Target, the transcriptional regulator SlyA from Shimia: MAKSPKIFLLMNRAHAAMTRAVEQKTQALAGLSMPQLGVLALLSQKDGQAVSDMAQALSMRKSSLSGLIDRMGERGFVRRMRGAEDGRIVRIFLEPSALDLVRRVDPLVRTANARLLDGFTEAEQAVIGRFLMHIADQAEEIIAAVPVSEQEKAE
Starting nanobody, the first baseline, numbered sequentially along the chain: QVQLVESGGGSVQAGGSLRLSCAASGQTDSIGYMGWFRQAPGKEREGVAALNTYTLRTYYADSVKGRFTVSLDNAKNTVYLQMNSLKPEDTALYYCAAQLLFYKPSRLGNGYNYWGQGTQVTVSA

Predicted starting complex, target first:
């Protein structure tokens, strides 16, 4: 019988496997990298986002995202528009070709998600979602509270 | 795209109760958090209550703890705000808001992506 799961190791291994598989599938389909998929997914939820907001949402440095956006623009997927404000606010919009691409990819993503959850009951799937969001929301606070010395452990 | 529609606002005497509802439609499976905010005349908008849609963990402003309860009906994609022991200072325009999964959790903060039109709550002495 297995002991308590080693969360950090299991999540790291699962993330790496999923990321590799998704990139292989989307590279074959449309020549898309994982970060490019992130941009498309984010803009398909809400178009016209500021680059700074998108960088935060995707956990990317603003400069790295900016370079990615340039490359996606060269492919005709997105366009930059400068805001009417002081010209420092750049918003990113999907081009029609990217909208068509999102439409083609979306059923694949939904099917893959369903298959990844196959073999788990509805109740188990709810626990999986609850656990993942708990970690996303609380891990920093939980880990910060872990004592790092013998004196702190005794308290 | 997500649309949020509030209902349940109205006028009530101090000590009374109201229940606000916020129905979410559209791409609701991308929502990680639902929240209630309020803005009284001449004041800044403030977070009142929020709920993580996966864990159901809730967060409350100190001014409403013990009096307000936020809850979620997943089957109806509807979040509720039960407001008990209402006070005149609770008078405000109440907004429902939703935050996408992709964003860092804001709880009662400023990171919400979608907003409803607001529903008025008026508490008379």
């Amino acid at each position: 019988m297995a002991k308590s799961p080693k969360i950090f190791l299991l999540m790291n291994r699962a993330h790496a496997a999923m990321t590799r598989a998704v990139e292989q599938k989307t590279q074959a389909l449309a020549g898309l990298s994982m970060p490019q998929l992130g941009v498309l997914a984010l803009l398909s939820q809400k178009d016209g986002q500021a680059v700074s907001d998108m960088a935060q949402a995707l956990s990317m440095r603003k400069s790295s995202l900016s370079g990615l956006i340039d490359r996606m623009g060269e492919r005709g997927f997105v366009r930059r528009m400068r805001g009417a404000e002081d010209g420092r606010i750049v918003r990113i919009f999907l081009e029609p070709s990217a909208l068509d691409l999102v439409r083609r990819v979306d059923p694949l993503v939904r099917t893959a998600n369903a298959r990844l959850l196959d073999g788990f009951t509805e109740a188990e799937q709810a626990v999986i979602g609850r656990f993942l969001m708990h970690i996303a929301d609380q891990a920093e606070e939980i880990i910060a509270a872990v004592p790092v010395s013998e004196q702190e452990k005794a308290e | 795209q997500v649309q949020l529609v509030e209902s349940g606002g109205g006028s009530v005497q101090a000590g009374g109760s109201l229940r606000l509802s916020c129905a979410a439609s559209g791409q609701t499976d991308s929502i990680g958090y639902m929240g209630w905010f309020r803005q009284a005349p001449g004041k800044e908008r403030e977070g009142v209550a929020a709920l993580n849609t996966y864990t159901l963990r809730t967060y409350y402003a100190d001014s409403v703890k013990g009096r307000f309860t936020v809850s979620l009906d997943n089957a109806k994609n509807t979040v509720y705000l039960q407001m008990n022991s209402l006070k005149p200072e609770d008078t405000a325009l109440y907004y429902c808001a939703a935050q996408l999964l992709f964003y860092k959790p804001s709880r009662l903060g400023n990171g919400y992506n979608y907003w409803g039109q607001g529903t008025q709550v008026t508490v008379s002495a």
Every structure and every binding effect below comes from computation, not measurement, so read each one as a prediction.

## Tyrosine 54 to tryptophan

Problem: Tyr54 sits in the binder's CDR2, where its ring rests against the target's helical Gly129 and Met133. I'd be much obliged if you could tell me whether tyrosine 54 to tryptophan improves the affinity of this binder for the target.

Solution: No, the predicted affinity is steady, and the baseline keeps Tyr54. Trp54 covers the same two target residues, Gly129 and Met133. Probably one broad aromatic ring simply stands in for another here.

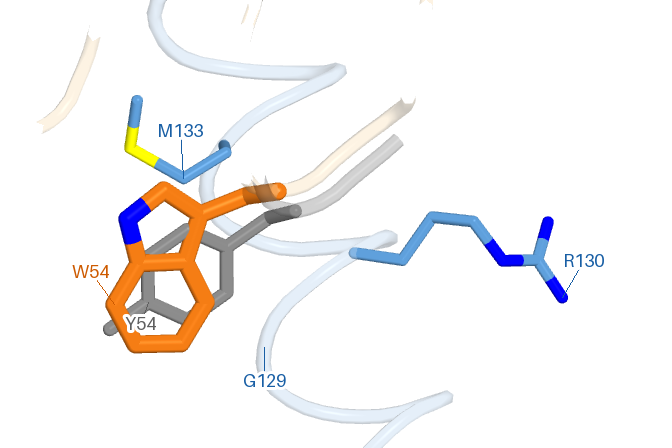
Close-up of tyrosine 54 to tryptophan near the target's Gly129, Arg130 and Met133, with the old side chain gray, the new one orange and the target's residues blue. In every panel, a dashed line is a polar contact in that particular model; the description keeps to bonds found in a majority of the models.

## Phenylalanine 102 to tryptophan

Problem: Phe102, in the binder's CDR3, lies against the target's Ala41 and Leu42, a greasy stretch of helix. Could phenylalanine 102 to tryptophan give the binder a tighter hold on the target?

Solution: Yes, a tighter hold is predicted, and Trp102 joins the baseline. The new side chain still covers Ala41 and Leu42, reaches Ala57 and Leu58 as well, and hydrogen-bonds to the target's Gln45. The likely reason is that tryptophan is larger than phenylalanine and carries a polar group that can bond with Gln45. This seems to outweigh some losses elsewhere, including a hydrogen bond between the binder's Tyr59 and the target's Asp137.

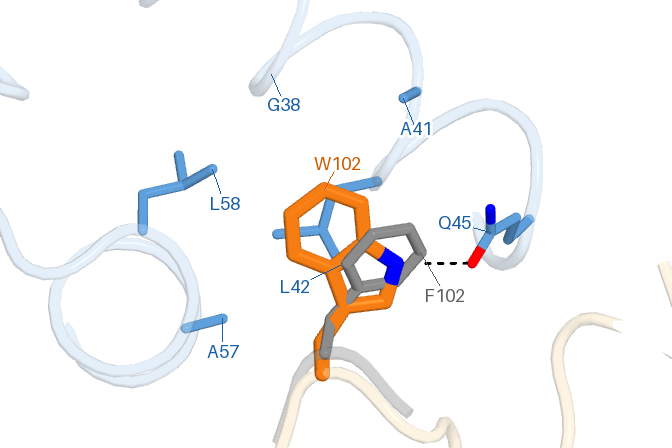
Close-up of phenylalanine 102 to tryptophan, with the target's Gly38, Ala41, Leu42, Gln45, Ala57 and Leu58.

## Leucine 101 to valine

Problem: Leu101 is next door to Trp102 in CDR3. In the current baseline model it makes no lasting contact with the target. Could you please describe how the leucine 101 to valine variant fares against the target compared with the baseline?

Solution: It is predicted to fare about equally, and Leu101 stays. Val101 does rest against the target's Met133, but that contact brings no visible benefit. Both side chains are greasy and similar in size, which may be why the swap matters so little.

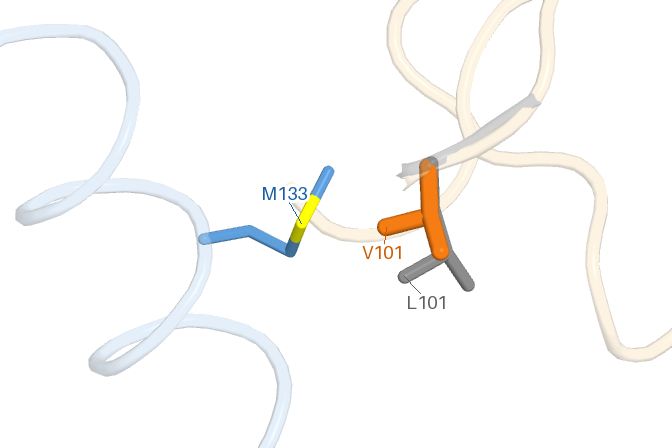
Close-up of leucine 101 to valine beside the target's Met133.

## Threonine 55 to alanine

Problem: Thr55, in the binder's CDR2, nestles against three residues on one target helix: Arg130, Met133 and His134. I'd be much obliged if you could tell me whether threonine 55 to alanine improves the affinity of this binder for the target.

Solution: No, the predicted affinity drops, so Thr55 stays in the baseline. Ala55 keeps only a faint touch on the same three residues. Its smaller side chain probably fills the space less well. Neighboring binder residues pick up contacts, among them a hydrogen bond from Tyr59 to the target's Gln138, yet these do not make up the difference.

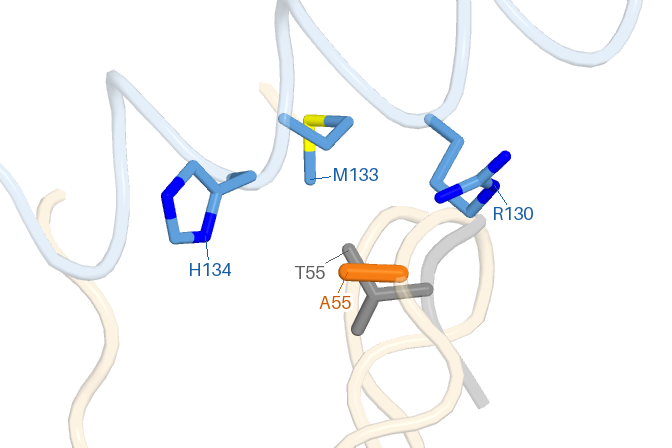
Close-up of threonine 55 to alanine, with the target's Arg130, Met133 and His134.

## Threonine 55 to serine

Problem: The same CDR2 position can also take serine, which keeps threonine's hydroxyl but lacks its methyl group. Thr55 still touches the target's Arg130, Met133 and His134. Could threonine 55 to serine give the binder a tighter hold on the target?

Solution: No, a looser hold is predicted, and the baseline is unchanged. Ser55 has only slight contact with Arg130 and none to speak of with Met133 or His134. Alanine and serine both lack threonine's methyl group, so that small greasy branch is probably what counts.

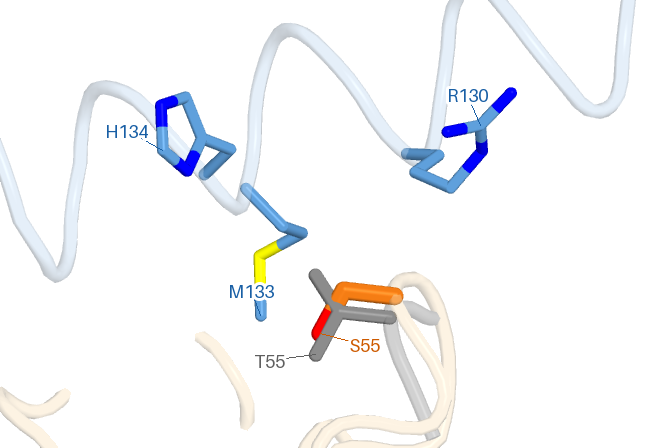
Close-up of threonine 55 to serine, with the target's Arg130, Met133 and His134.

## Tyrosine 114 to phenylalanine

Problem: Tyr114 lies late in the binder's CDR3. Its side chain hydrogen-bonds to the backbone of the target's Gln45, and its ring leans on the target's Lys46. Could you please describe how the tyrosine 114 to phenylalanine variant fares against the target compared with the baseline?

Solution: It is predicted to fare better, and Phe114 joins the baseline. The ring still leans on Lys46, but the hydrogen bond to Gln45 is gone, since phenylalanine has no hydroxyl. The contacts show only a loss, so they do not explain the gain.

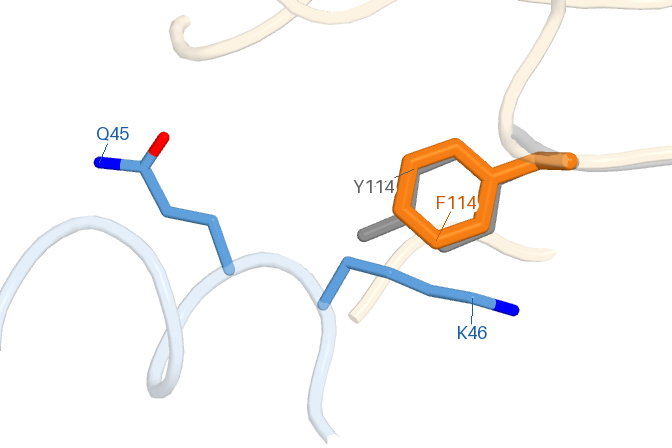
Close-up of tyrosine 114 to phenylalanine, with the target's Gln45 and Lys46.

## Serine 30 to leucine with tyrosine 54 to methionine

Problem: Two mutations arrive together. Ser30, in CDR1, touches the target's Gln45, while Tyr54, in CDR2, covers Gly129 and Met133. I'd be much obliged if you could tell me whether serine 30 to leucine plus tyrosine 54 to methionine improves the affinity of this binder for the target.

Solution: No, the predicted affinity drops, and neither mutation is kept. Leu30 still meets Gln45, and Met54 still meets Gly129 and Met133, so the contact list does not account for the decline. Losing the aromatic ring at 54 may contribute, but this pair cannot show which mutation does the harm.

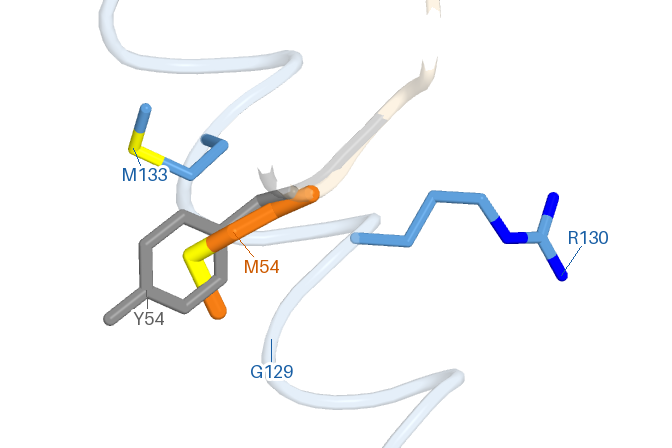
Close-up of tyrosine 54 to methionine, with the target's Gly129, Arg130 and Met133.

## Arginine 107 to glutamine

Problem: Arg107, in CDR3, carries a positive charge close to the target's acidic Asp137 and Glu141. In the baseline model it touches them and Gln138 only lightly. Could arginine 107 to glutamine give the binder a tighter hold on the target?

Solution: No, a looser hold is predicted, and Arg107 stays. Gln107 makes no lasting contact with the target. Glutamine is polar but uncharged, so the likely loss is the attraction between arginine and the acidic residues, which can act even where direct contact is light.

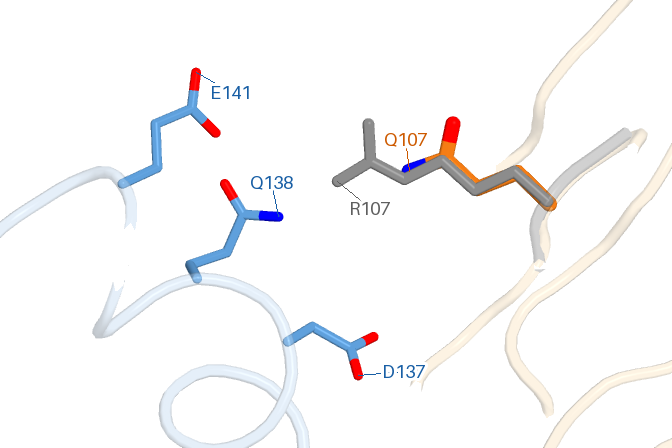
Close-up of arginine 107 to glutamine, with the target's Asp137, Gln138 and Glu141.

## Tyrosine 33 to phenylalanine with arginine 107 to serine

Problem: Tyr33, in the binder's CDR1, rests on the target's Met133 and Asp137 and hydrogen-bonds to Asp137. Arg107 lightly touches Asp137, Gln138 and Glu141. Could you please describe how the tyrosine 33 to phenylalanine plus arginine 107 to serine variant fares against the target compared with the baseline?

Solution: It is predicted to fare worse, and both mutations are dropped. Phe33 still covers Met133 and Asp137 without the hydrogen bond, while Ser107 has no lasting target contact. Losing the positive charge at 107 is a plausible cause, in line with the glutamine result, though this design does not separate the two mutations.

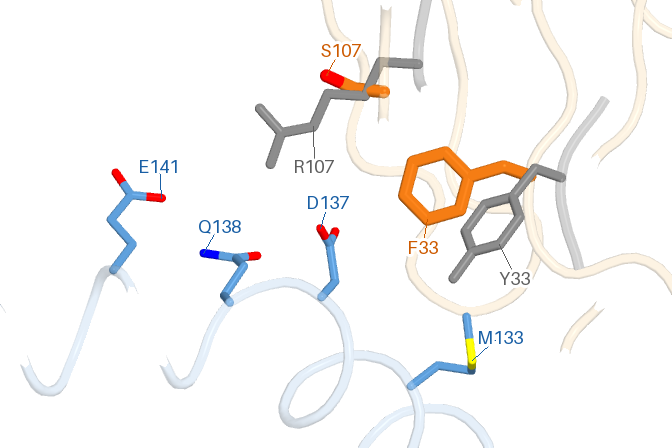
Close-up of tyrosine 33 to phenylalanine and arginine 107 to serine, with the target's Met133, Asp137, Gln138 and Glu141.

## Tyrosine 103 to phenylalanine

Problem: Tyr103, in CDR3, lies against the target's Gln49, Asp53 and Ala57 and hydrogen-bonds to Gln49. I'd be much obliged if you could tell me whether tyrosine 103 to phenylalanine improves the affinity of this binder for the target.

Solution: No, the predicted affinity is steady, and Tyr103 stays. Phe103 gives up the hydrogen bond to Gln49 but keeps Asp53 and Ala57 and adds Leu42. The ring appears to do most of the work, with the hydroxyl adding little.

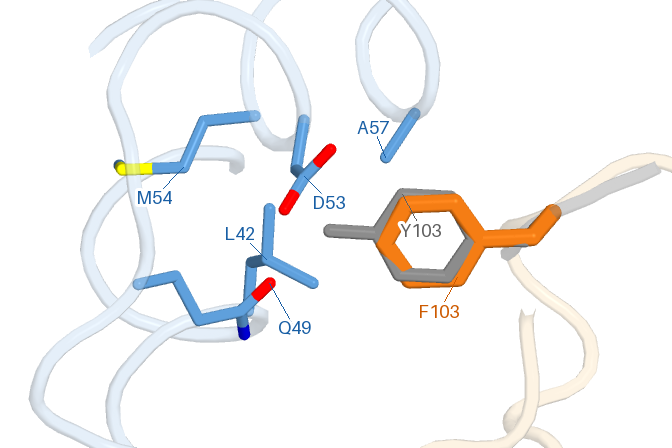
Close-up of tyrosine 103 to phenylalanine, with the target's Leu42, Gln49, Asp53, Met54 and Ala57.

## Glutamine 99 to leucine

Problem: Gln99 stands at the start of the binder's CDR3 and makes no lasting contact with the target. Could glutamine 99 to leucine give the binder a tighter hold on the target?

Solution: No, the predicted hold stays similar, and Gln99 remains. Leu99 does not reach the target either. The binder's Pro105 loses its contact with the target's Asp137, with no visible effect on the result. A side chain this far from the target probably has little direct say in binding.

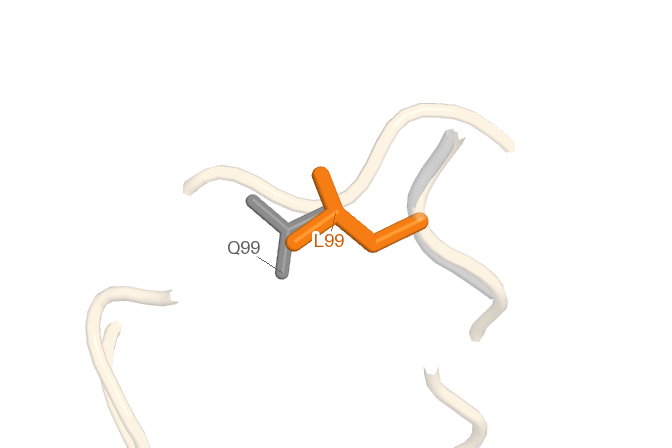
Close-up of glutamine 99 to leucine, where no target residue is close enough to be drawn.

## Tyrosine 33 to phenylalanine with arginine 57 to histidine

Problem: Tyr33 again rests on the target's Met133 and Asp137, with a hydrogen bond to Asp137. Arg57, in CDR2, only grazes the target's Gln138. Could you please describe how the tyrosine 33 to phenylalanine plus arginine 57 to histidine variant fares against the target compared with the baseline?

Solution: It is predicted to fare better, and both Phe33 and His57 join the baseline. Phe33 still lies on Asp137, and His57 still grazes Gln138. The binder's Tyr59 now hydrogen-bonds to the target's Asp137 and Gln138, which may help offset the bond lost at 33. A salt bridge from the binder's Asp29 to the target's Arg110 disappears. Which mutation brings the gain remains open.

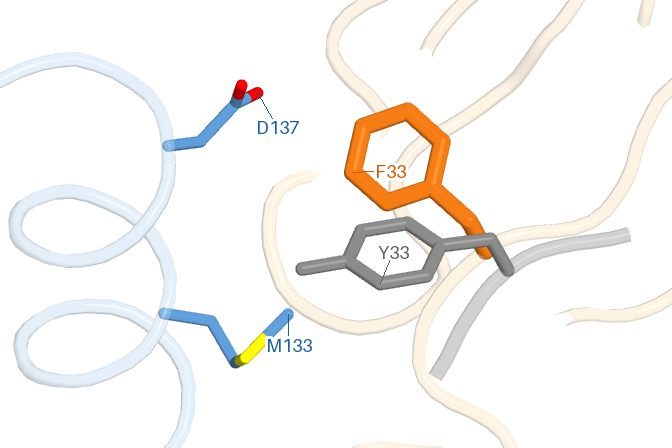
Close-up of tyrosine 33 to phenylalanine, with the target's Met133 and Asp137.

## Glutamine 27 to histidine with tyrosine 54 to valine

Problem: Gln27, in CDR1, has slight contact with the target's Ser44 and Gln45. Tyr54 covers Gly129 and Met133. I'd be much obliged if you could tell me whether glutamine 27 to histidine plus tyrosine 54 to valine improves the affinity of this binder for the target.

Solution: No, the predicted affinity drops by a large margin, and neither mutation is kept. His27 loses its slight contact, and Val54 reaches Met133 but no longer Gly129. Valine is much smaller than tyrosine and has no ring, a likely part of the problem, although the two mutations are not tested apart.

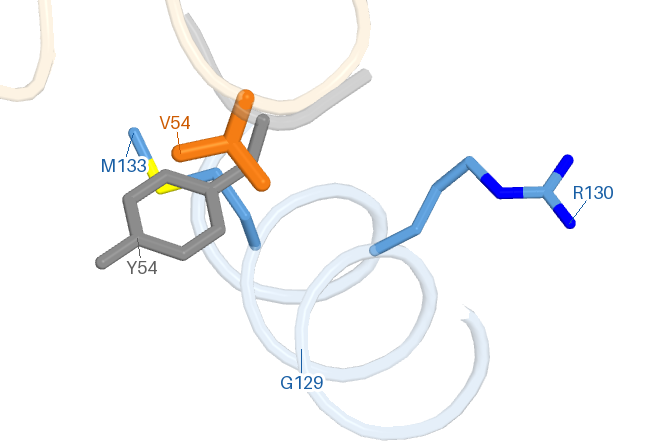
Close-up of tyrosine 54 to valine, with the target's Gly129, Arg130 and Met133.

## Leucine 101 to isoleucine

Problem: In the present baseline model, Leu101 of CDR3 does rest against the target's Met133. Could leucine 101 to isoleucine give the binder a tighter hold on the target?

Solution: No, the predicted hold stays similar, and Leu101 remains. Ile101 meets Met133 only lightly. As with valine, one greasy side chain replaces another of similar size, which probably explains the small effect.

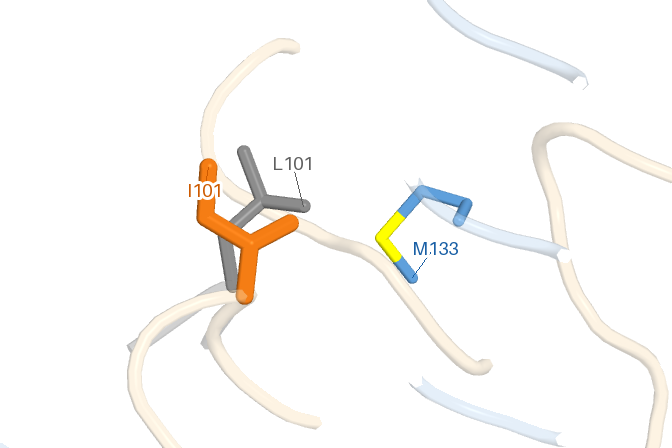
Close-up of leucine 101 to isoleucine beside the target's Met133.

## Tyrosine 103 to leucine

Problem: Tyr103 now touches the target's Leu42, Gln49, Asp53 and Ala57, and hydrogen-bonds to Gln49. Could you please describe how the tyrosine 103 to leucine variant fares against the target compared with the baseline?

Solution: It is predicted to fare worse, and Tyr103 stays. Leu103 keeps only Ala57, and nearby Trp102 loses its hydrogen bond to Gln45. Since phenylalanine holds its own at this position, the missing aromatic ring is a likelier cause than the missing hydroxyl.

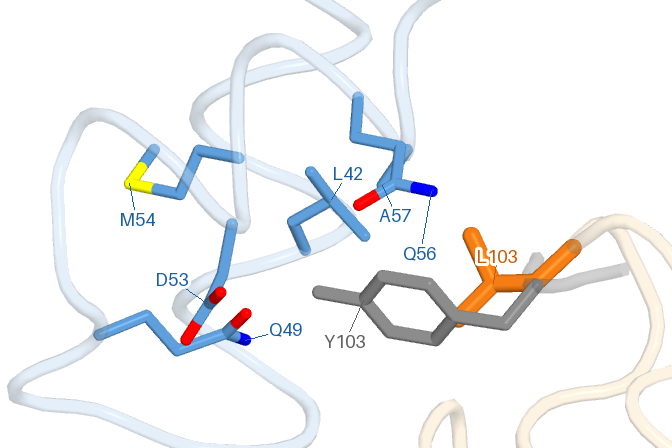
Close-up of tyrosine 103 to leucine, with the target's Leu42, Gln49, Asp53, Met54, Gln56 and Ala57.

## Asparagine 52 to aspartate

Problem: Asn52, in the binder's CDR2, hydrogen-bonds to the target's Asp137. Aspartate is nearly the same size but negatively charged. I'd be much obliged if you could tell me whether asparagine 52 to aspartate improves the affinity of this binder for the target.

Solution: No, the predicted affinity drops by a large margin, and Asn52 stays. The hydrogen bond is gone, and Asp52 sits close to Asp137. Two negative charges side by side probably repel each other.

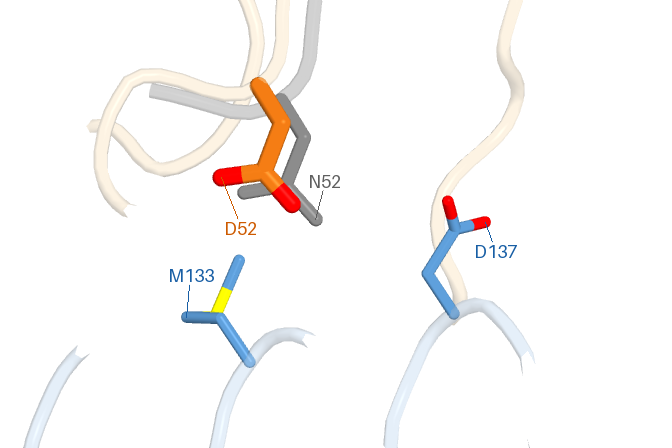
Close-up of asparagine 52 to aspartate, with the target's Met133 and Asp137.

## Tryptophan 102 to phenylalanine with phenylalanine 114 to tyrosine

Problem: This design restores the starting residues at two CDR3 positions. Trp102 covers the target's Ala41, Leu42 and Leu58 and hydrogen-bonds to Gln45, while Phe114 leans on Lys46. Could tryptophan 102 to phenylalanine plus phenylalanine 114 to tyrosine give the binder a tighter hold on the target?

Solution: No, a looser hold is predicted, and the baseline keeps Trp102 and Phe114. Phe102 retains Ala41 and Leu42 but loses Leu58 and the bond to Gln45. Tyr114 regains its hydrogen bond to the backbone of Gln45, without rescuing the design. The smaller ring at 102 probably contributes, though the shares of the two mutations are not separated.

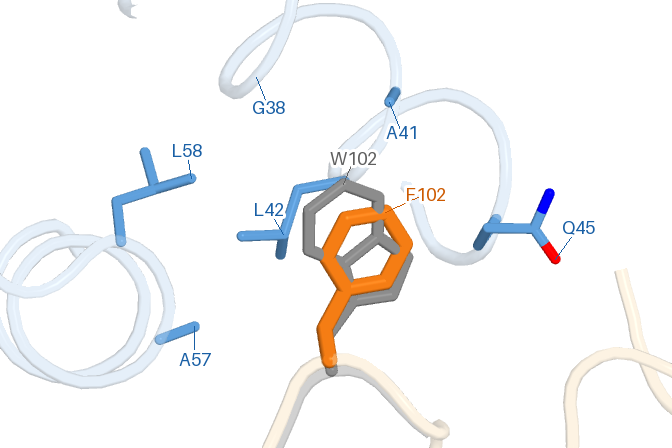
Close-up of tryptophan 102 to phenylalanine, with the target's Gly38, Ala41, Leu42, Gln45, Ala57 and Leu58.

## The final design

The last baseline is the overall best, predicted to bind far better than the start. It carries Phe33, His57, Trp102 and Phe114: QVQLVESGGGSVQAGGSLRLSCAASGQTDSIGFMGWFRQAPGKEREGVAALNTYTLHTYYADSVKGRFTVSLDNAKNTVYLQMNSLKPEDTALYYCAAQLLWYKPSRLGNGYNFWGQGTQVTVSA

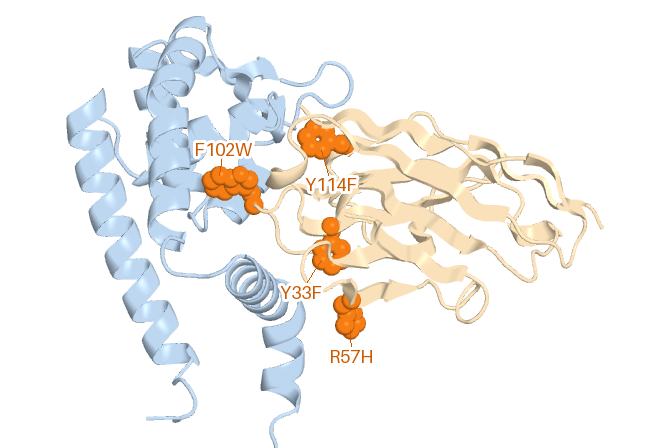
The whole final complex, with the target pale blue, the binder pale orange and the side chains that differ from the start shown as orange spheres.

## What this target wants from a binder

The predictions favor a large aromatic side chain at 102, where tryptophan covers the target's Ala41, Leu42 and Leu58 and bonds to Gln45. Position 103 also wants a ring: tyrosine and phenylalanine do about equally well, and leucine does worse. At 54, tyrosine and tryptophan are equivalent. Methionine and valine look poor there, but each was tested alongside another mutation.

Position 55 calls for threonine, since even serine and alanine are too small. Position 101 accepts leucine, valine or isoleucine, and 99 seems indifferent to leucine. Phenylalanine is favored at 114, for reasons the contacts leave unclear. Phenylalanine 33 and histidine 57 help as a pair, their separate roles unknown.

Around the target's acidic Asp137 and Glu141, the predictions favor a positive charge at 107 and a neutral asparagine at 52. What to avoid is a negative charge facing Asp137, the loss of arginine 107, and small or ringless side chains where a broad aromatic one covers the target's helices.